# Nanobody contacts on a PfkB domain-containing protein

This site on a carbohydrate kinase PfkB domain-containing protein asks a binder to meet three kinds of chemistry at once: an acidic loop, a helix mixing polar and greasy side chains, and a strand with exposed backbone. All structures and binding effects here are computed, and none has been tested by experiment.

Target sequence: MIANEGEIRDISDIDEPEQAACWLLARGPEWVVVTLGARGALLVRADQAVHLPALPAVAADTSGAGDVF

Starting nanobody (VHH): QVQLQESGGGLVQAGGSLRLSCAASGSSTRMSSAGWYRQAPGKQRELVAHSASSGRTYYADSVKGRFTISRDNAKNTVYLQMNSLKPEDTAVYYCNAWFPRNPYIYDIYWGQGTQVTVSS

Backbone model:
């Protein structure tokens, strides 16, 4: 399951992506990825979470990349 | 190895109160976020309350105004104060907590669960 902050907030009604990911994992998926724009991504599994910082060149190379960091 | 130990469950009359505790042992780091879940027979596990690393709290609609999550970071312990208990609150209550290993990786643990039974 992959979602941005807005999408996971809309699904969960929870503003904090960490809490929203925990909520979503309890609903069935084995893993959740929350994209955080300029702050990178949060990958959450049942026993571990990883915060990946944004990659400067790769993040800027994508169409429709985030606004400001 | 981190272990989460719940305590404070039991049998209580409707309208009563219980305070659940979830203490972490075996960690050199403080929990970053923690929460309480519950599961009644024949139902999916549901989030009851969550305390984010930011200090922000979340409550399920069914418990708002009756339950309060709090924590003591120095003791690596999270609490759930449950007031005005109803038979519908009967469930096994599980704690969940995140522990930073480094700035990028968090280990996530679950407790074994504690039974809460509310009789009418």
């Amino acid at each position: 399951m992959i979602a941005n902050e807005g999408e996971i907030r809309d699904i969960s009604d929870i503003d904090e992506p960490e809490q929203a990911a925990c909520w979503l994992l309890a609903r069935g998926p084995e893993w959740v990825v929350v994209t955080l724009g300029a702050r990178g991504a949060l990958l959450v599994r049942a026993d571990q979470a990883v915060h990946l910082p944004a990659l400067p060149a790769v993040a800027a190379d994508t169409s429709g990349a985030g606004d400001v960091f | 190895q981190v272990q989460l130990q719940e305590s404070g469950g039991g049998l209580v009359q409707a309208g009563g109160s219980l305070r659940l505790s979830c203490a972490a042992s075996g960690s050199s780091t403080r929990m970053s976020s923690a929460g309480w879940y519950r599961q009644a027979p024949g139902k999916q596990r549901e989030l009851v309350a969550h305390s984010a690393s930011s200090g922000r709290t979340y409550y399920a609609d069914s418990v708002k105004g009756r339950f309060t999550i709090s924590r003591d970071n120095a003791k690596n312990t999270v609490y759930l104060q449950m007031n005005s208990l109803k038979p519908e609150d009967t469930a096994v209550y599980y704690c969940n907590a995140w522990f930073p290993r480094n700035p990028y990786i968090y280990d996530i643990y679950w407790g074994q669960g504690t039974q809460v039974t509310v009789s009418s």

Numbering is sequential along each chain, with no antibody scheme applied. Mutations are always in the binder, and each variant is compared with the parent sequence, the best design up to that point.

## CDR2 and the strand edge

H50N+Y106W changes His50 in CDR2, which rests on target Gln19, and Tyr106 in CDR3, whose backbone pairs with target Ala49. The variant is predicted to improve binding greatly and becomes the parent sequence. Asn50 hydrogen-bonds to Gln19, while Trp106 keeps the pairing and covers target Ala49, Val50 and His51. Either change could account for the gain.

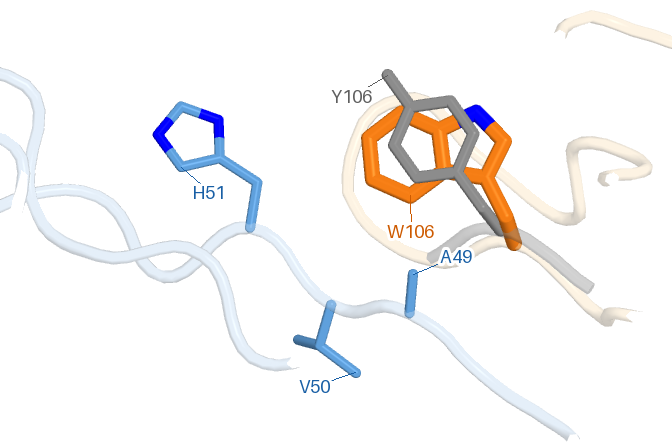
Y106W beside target Ala49, Val50 and His51, with the old side chain gray, the new one orange and target residues blue. Each close-up shows one of several predicted models, with close polar atoms joined by dashes; a bond that most other predictions lack is treated as absent in the text.

R56G removes a CDR2 side chain that lies against target Glu16 and forms a salt bridge with it. Binding is expected to weaken, so Arg56 stays. Glycine retains only the backbone hydrogen bond to target Gln19, and probably loses a useful positive charge beside the acidic loop.

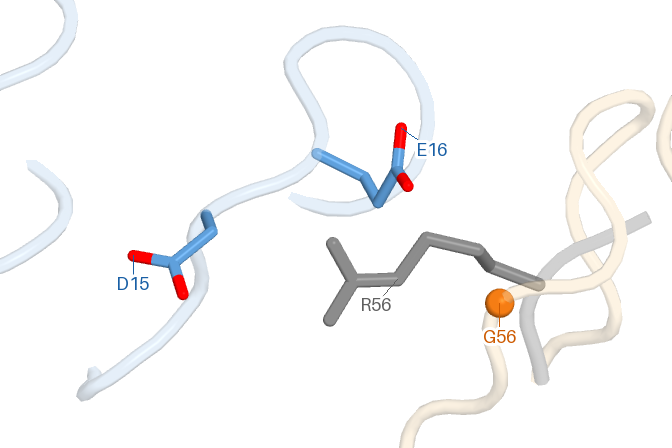
R56G near target Asp15 and Glu16.

N50S shortens the asparagine that hydrogen-bonds to target Gln19. The calculation favors it, and it is carried forward. Ser50 still touches Gln19 and bonds to target Glu16, while binder Ser33 gains hydrogen bonds to both. This rearranged polar network may outweigh the loss of several framework contacts.

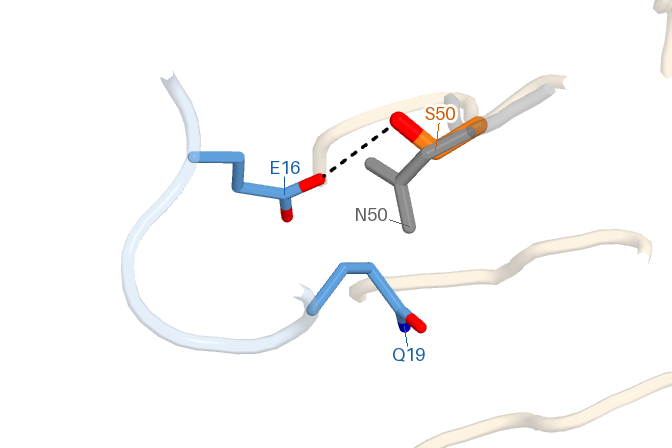
N50S with target Glu16 and Gln19, the old binder laid onto the new pose.

## CDR3 and CDR1 along the strand and helix

I108H replaces a CDR3 isoleucine that packs against target Asp47 and Gln48 and pairs with the Asp47 backbone. This is expected to be a much weaker binder, and the parent sequence stands. Histidine keeps the pairing and bonds to the target Ala46 backbone, but loses Gln48, while binder Ser33 and Ser50 release target Glu16. A polar ring seems a poor substitute for a branched hydrocarbon.

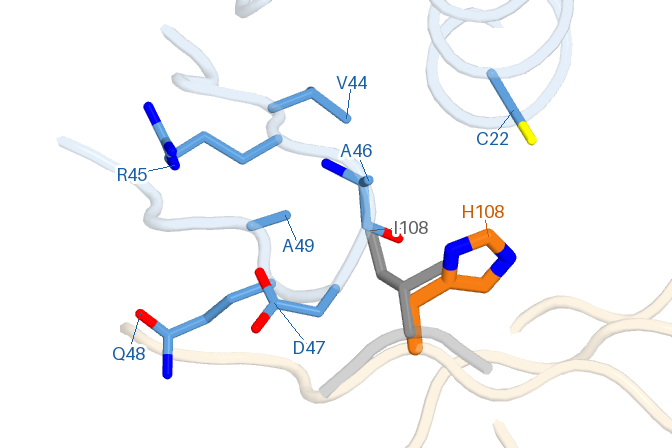
I108H among target Cys22 and Val44 through Ala49.

Y104R alters a CDR3 residue that pairs with the target His51 backbone and leans on target Pro53. Predicted binding is essentially unchanged, and Tyr104 is retained. Arginine preserves both contacts and adds a hydrogen bond to His51, suggesting that the backbone matters more here than the side chain.

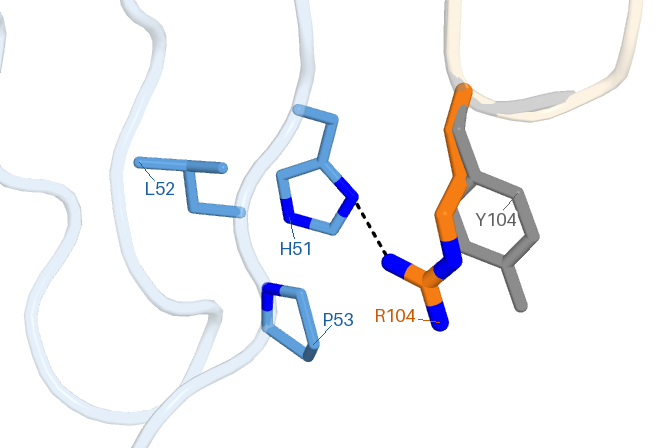
Y104R beside target His51, Leu52 and Pro53.

In CDR1, S33K replaces a serine that hydrogen-bonds to target Glu16 and Gln19 and touches Glu18. It is predicted to impair binding and is dropped. Lysine lies along target Glu18, Gln19 and Cys22 without forming a salt bridge, and binder Tyr37 loses its bonds to Gln19. Nearby acids apparently do not compensate for the disrupted hydrogen bonding.

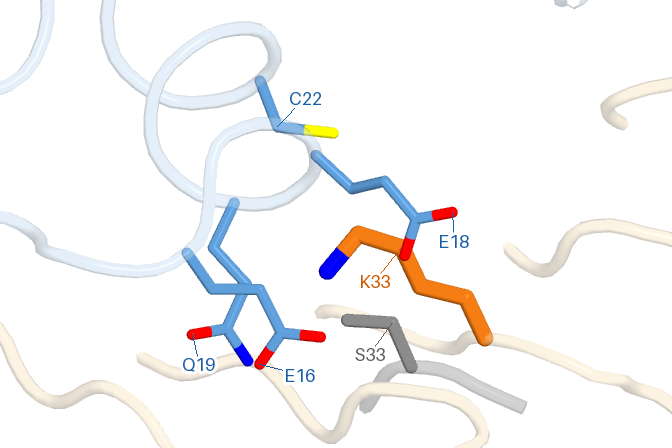
S33K with target Glu16, Glu18, Gln19 and Cys22.

I108F puts a nonpolar ring in place of the isoleucine against target Asp47 and Gln48. The calculation strongly disfavors it, so Ile108 remains. Phenylalanine keeps those contacts and reaches target Cys22, Val44 and Ala46, while binder Ser50 loses its bond to target Glu16. The ring may be too bulky to sit comfortably, despite touching more surface.

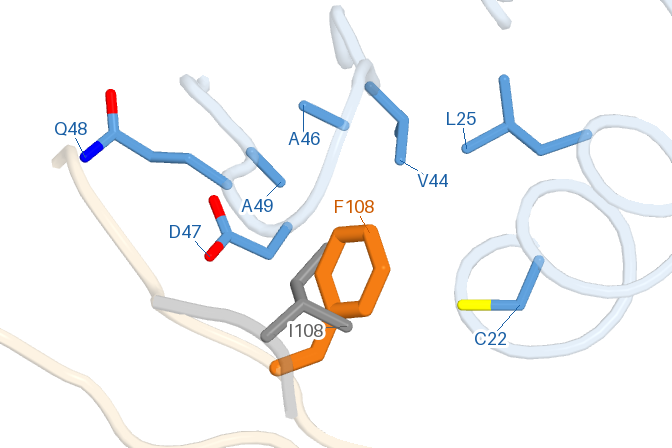
I108F among target Cys22, Leu25, Val44 and Ala46 through Ala49.

## CDR2 at the acidic loop

Y58Q changes a tyrosine that rests on target Ile14 and hydrogen-bonds to the target Asp13 backbone. It is expected to enhance affinity and joins the parent sequence. Glutamine keeps both contacts, then also packs on target Asp15 and bonds to its backbone. A flexible amide probably matches this loop better, even though binder Ser50 no longer bonds to target Glu16.

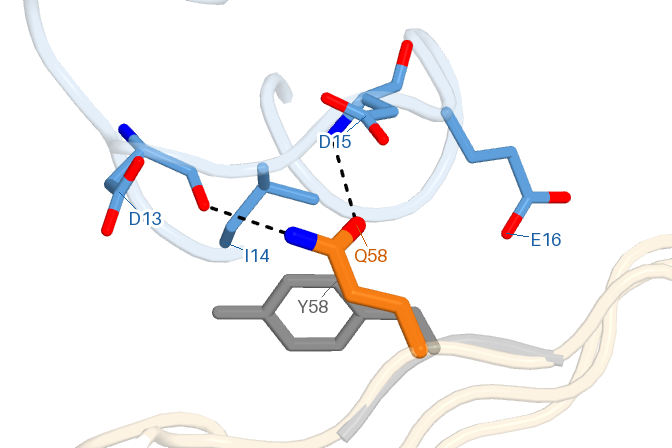
Y58Q against target Asp13, Ile14, Asp15 and Glu16.

S50H+Q58H replaces both the serine touching target Gln19 and the glutamine holding the target's Asp13 and Asp15 backbone. Predicted affinity falls sharply, and neither mutation is kept. His58 touches only target Ile14. His50 bonds to Gln19 and spreads over target Glu18 and Cys22, while binder Ser33 trades its bonds to target Glu16 and Gln19 for one to Glu18. Either disturbance could contribute.

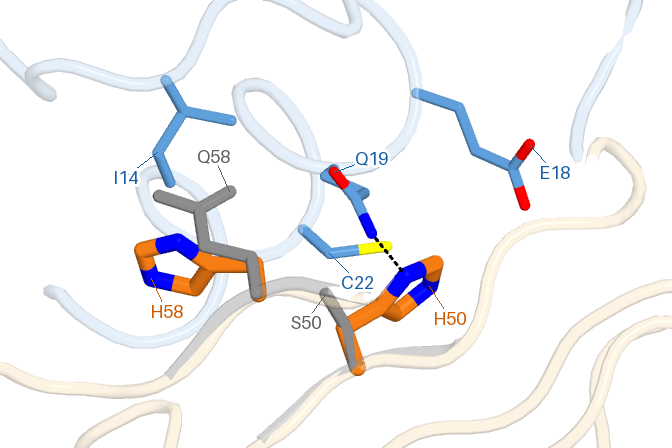
S50H+Q58H with target Ile14, Glu18, Gln19 and Cys22, the old binder laid onto the new pose.

S50L+D107W changes Ser50, against target Gln19, and Asp107 in CDR3, which only grazes target Asp47 and Gln48. The calculation sees little difference, leaving the parent sequence in place. Leucine contacts target Glu16 and Gln19, and Trp107 stays peripheral. Unless the effects cancel, position 50 can do without a hydroxyl.

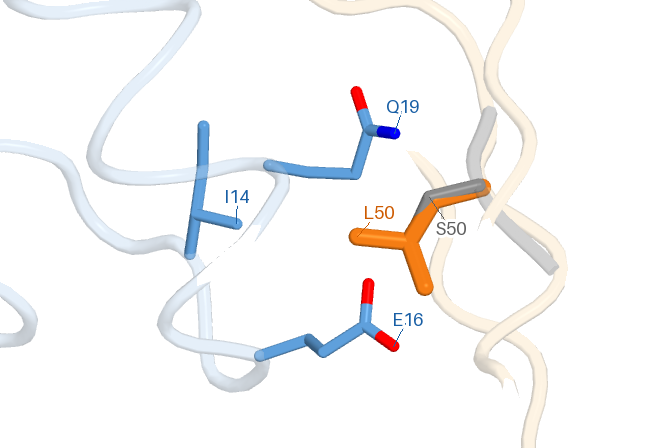
S50L near target Ile14, Glu16 and Gln19.

Q58H alone replaces the amide that bonds to the backbone of target Asp13 and Asp15. A weaker binder is expected, so Gln58 stays. Histidine, like the original tyrosine, reaches Asp13 and Ile14 but misses Asp15, which likely explains glutamine's advantage. The drop is smaller than for S50H+Q58H, implicating His50 in that pair too.

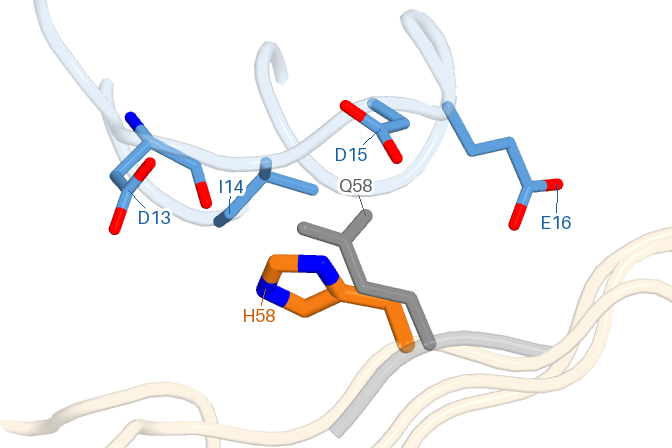
Q58H against target Asp13, Ile14, Asp15 and Glu16.

## The helix face and the CDR3 strand

G35M adds a side chain in CDR1 where glycine scarcely meets target Gln19. It is predicted to impair binding severely and is set aside. Methionine packs on target Gln19 and Cys22, but binder Ser33 loses target Glu16 and Glu18, and binder Tyr37 loses a bond to Gln19. Although other contacts form, the helix probably needs the room that glycine leaves.

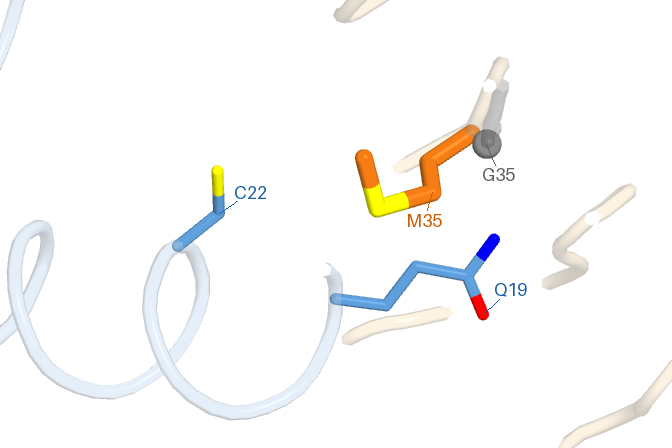
G35M facing target Gln19 and Cys22.

Y104N+I108R changes Tyr104, paired with the target His51 backbone, and Ile108, against target Asp47 and Gln48. The pair is strongly disfavored by the calculation and is not adopted. Both backbone pairings survive, with new bonds from Asn104 to His51 and from Arg108 to the target Ala46 backbone. However, Arg108 loses Gln48 and the whole binder shifts. Earlier variants make position 108 the likelier cause, though it is not isolated here.

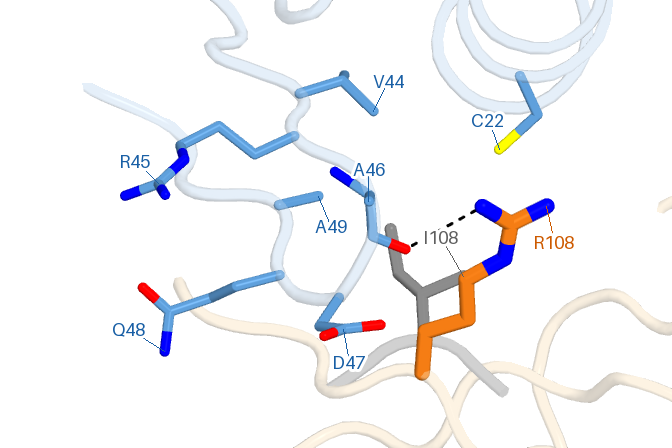
I108R among target Cys22 and Val44 through Ala49.

W98F shrinks the CDR3 ring that spans target Glu18, Cys22, Leu42, Val44 and Ala49. Affinity is expected to stay about level, and Trp98 is kept. Phenylalanine gives up Leu42 and Val44 but covers the rest, so a smaller aromatic appears sufficient.

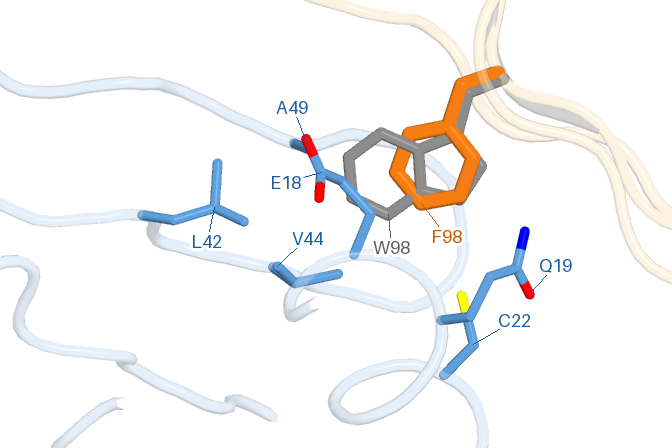
W98F over target Glu18, Gln19, Cys22, Leu42, Val44 and Ala49.

I108W places the largest aromatic where isoleucine meets target Asp47 and Gln48. It is expected to reduce affinity substantially, and the parent sequence is unchanged. Tryptophan extends to target Cys22, Leu25, Val44, Arg45 and Ala46 and bonds to the Arg45 backbone. These added contacts do not explain the result, but poor accommodation of bulk would fit every replacement tried here.

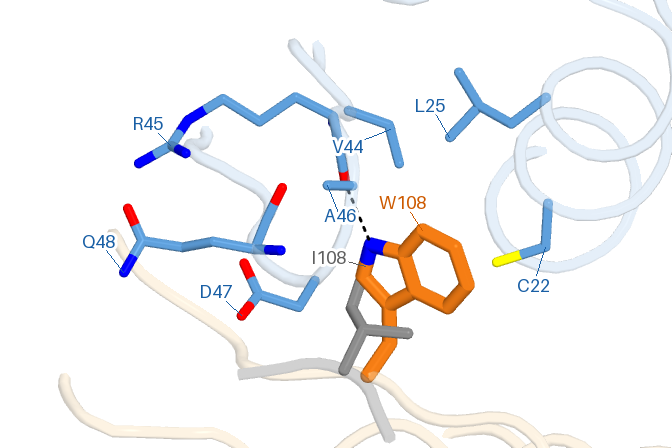
I108W among target Cys22, Leu25 and Val44 through Gln48.

S33Y enlarges the serine that hydrogen-bonds to target Glu16 and Gln19 and touches Glu18. The model predicts far weaker binding, so Ser33 remains. Tyrosine contacts and bonds to Glu18 alone, and binder Asn96 loses its bond to Gln19. As with lysine, a long side chain seems unable to reproduce serine's close-range bonding.

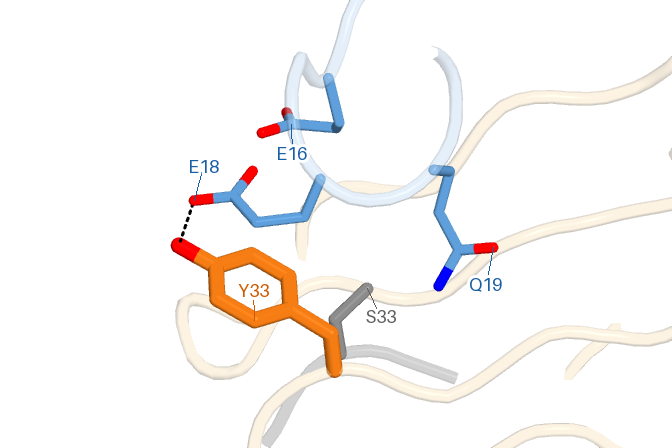
S33Y with target Glu16, Glu18 and Gln19.

## The whole interface

The best design overall carries H50S+Y58Q+Y106W. It is predicted to bind far better than the starting nanobody, with a confidently modeled interface.

Final sequence: QVQLQESGGGLVQAGGSLRLSCAASGSSTRMSSAGWYRQAPGKQRELVASSASSGRTQYADSVKGRFTISRDNAKNTVYLQMNSLKPEDTAVYYCNAWFPRNPYIWDIYWGQGTQVTVSS

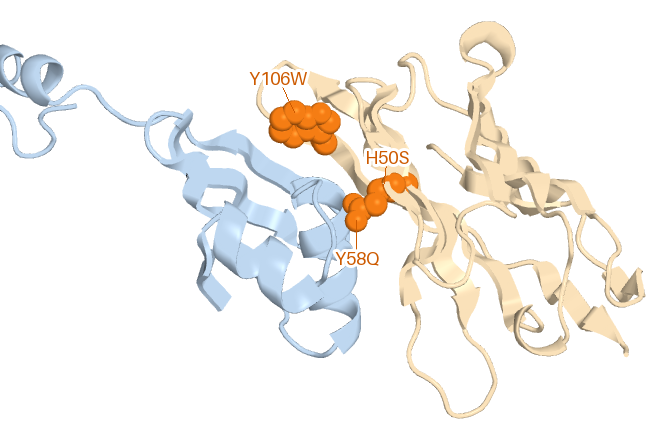
The final complex, with the target pale blue, the binder pale orange and side chains that differ from the start as orange spheres.

Along the target's strand, the predictions favor backbone pairing of binder positions 104, 106 and 108 with target His51, Ala49 and Asp47. Position 104 accepts tyrosine or arginine, and Trp106 supplies broad packing, though its benefit is never isolated. Position 108 favors compact, aliphatic isoleucine over every larger residue tried.

On the helix, they favor an aromatic at binder position 98 over target Cys22, with Ser33, Tyr37 and Asn96 hydrogen-bonding to target Gln19. Position 50 does well with serine and may tolerate leucine. At the acidic loop, they favor Gln58 for its reach to the target backbone, and arginine over glycine at 56.

The changes to avoid, by these predictions, are added bulk at binder positions 33, 35 and 108 and histidine at 50 or 58. Extra contacts tend to bring no predicted gain when they disturb the hydrogen bonds around target Glu16 and Gln19.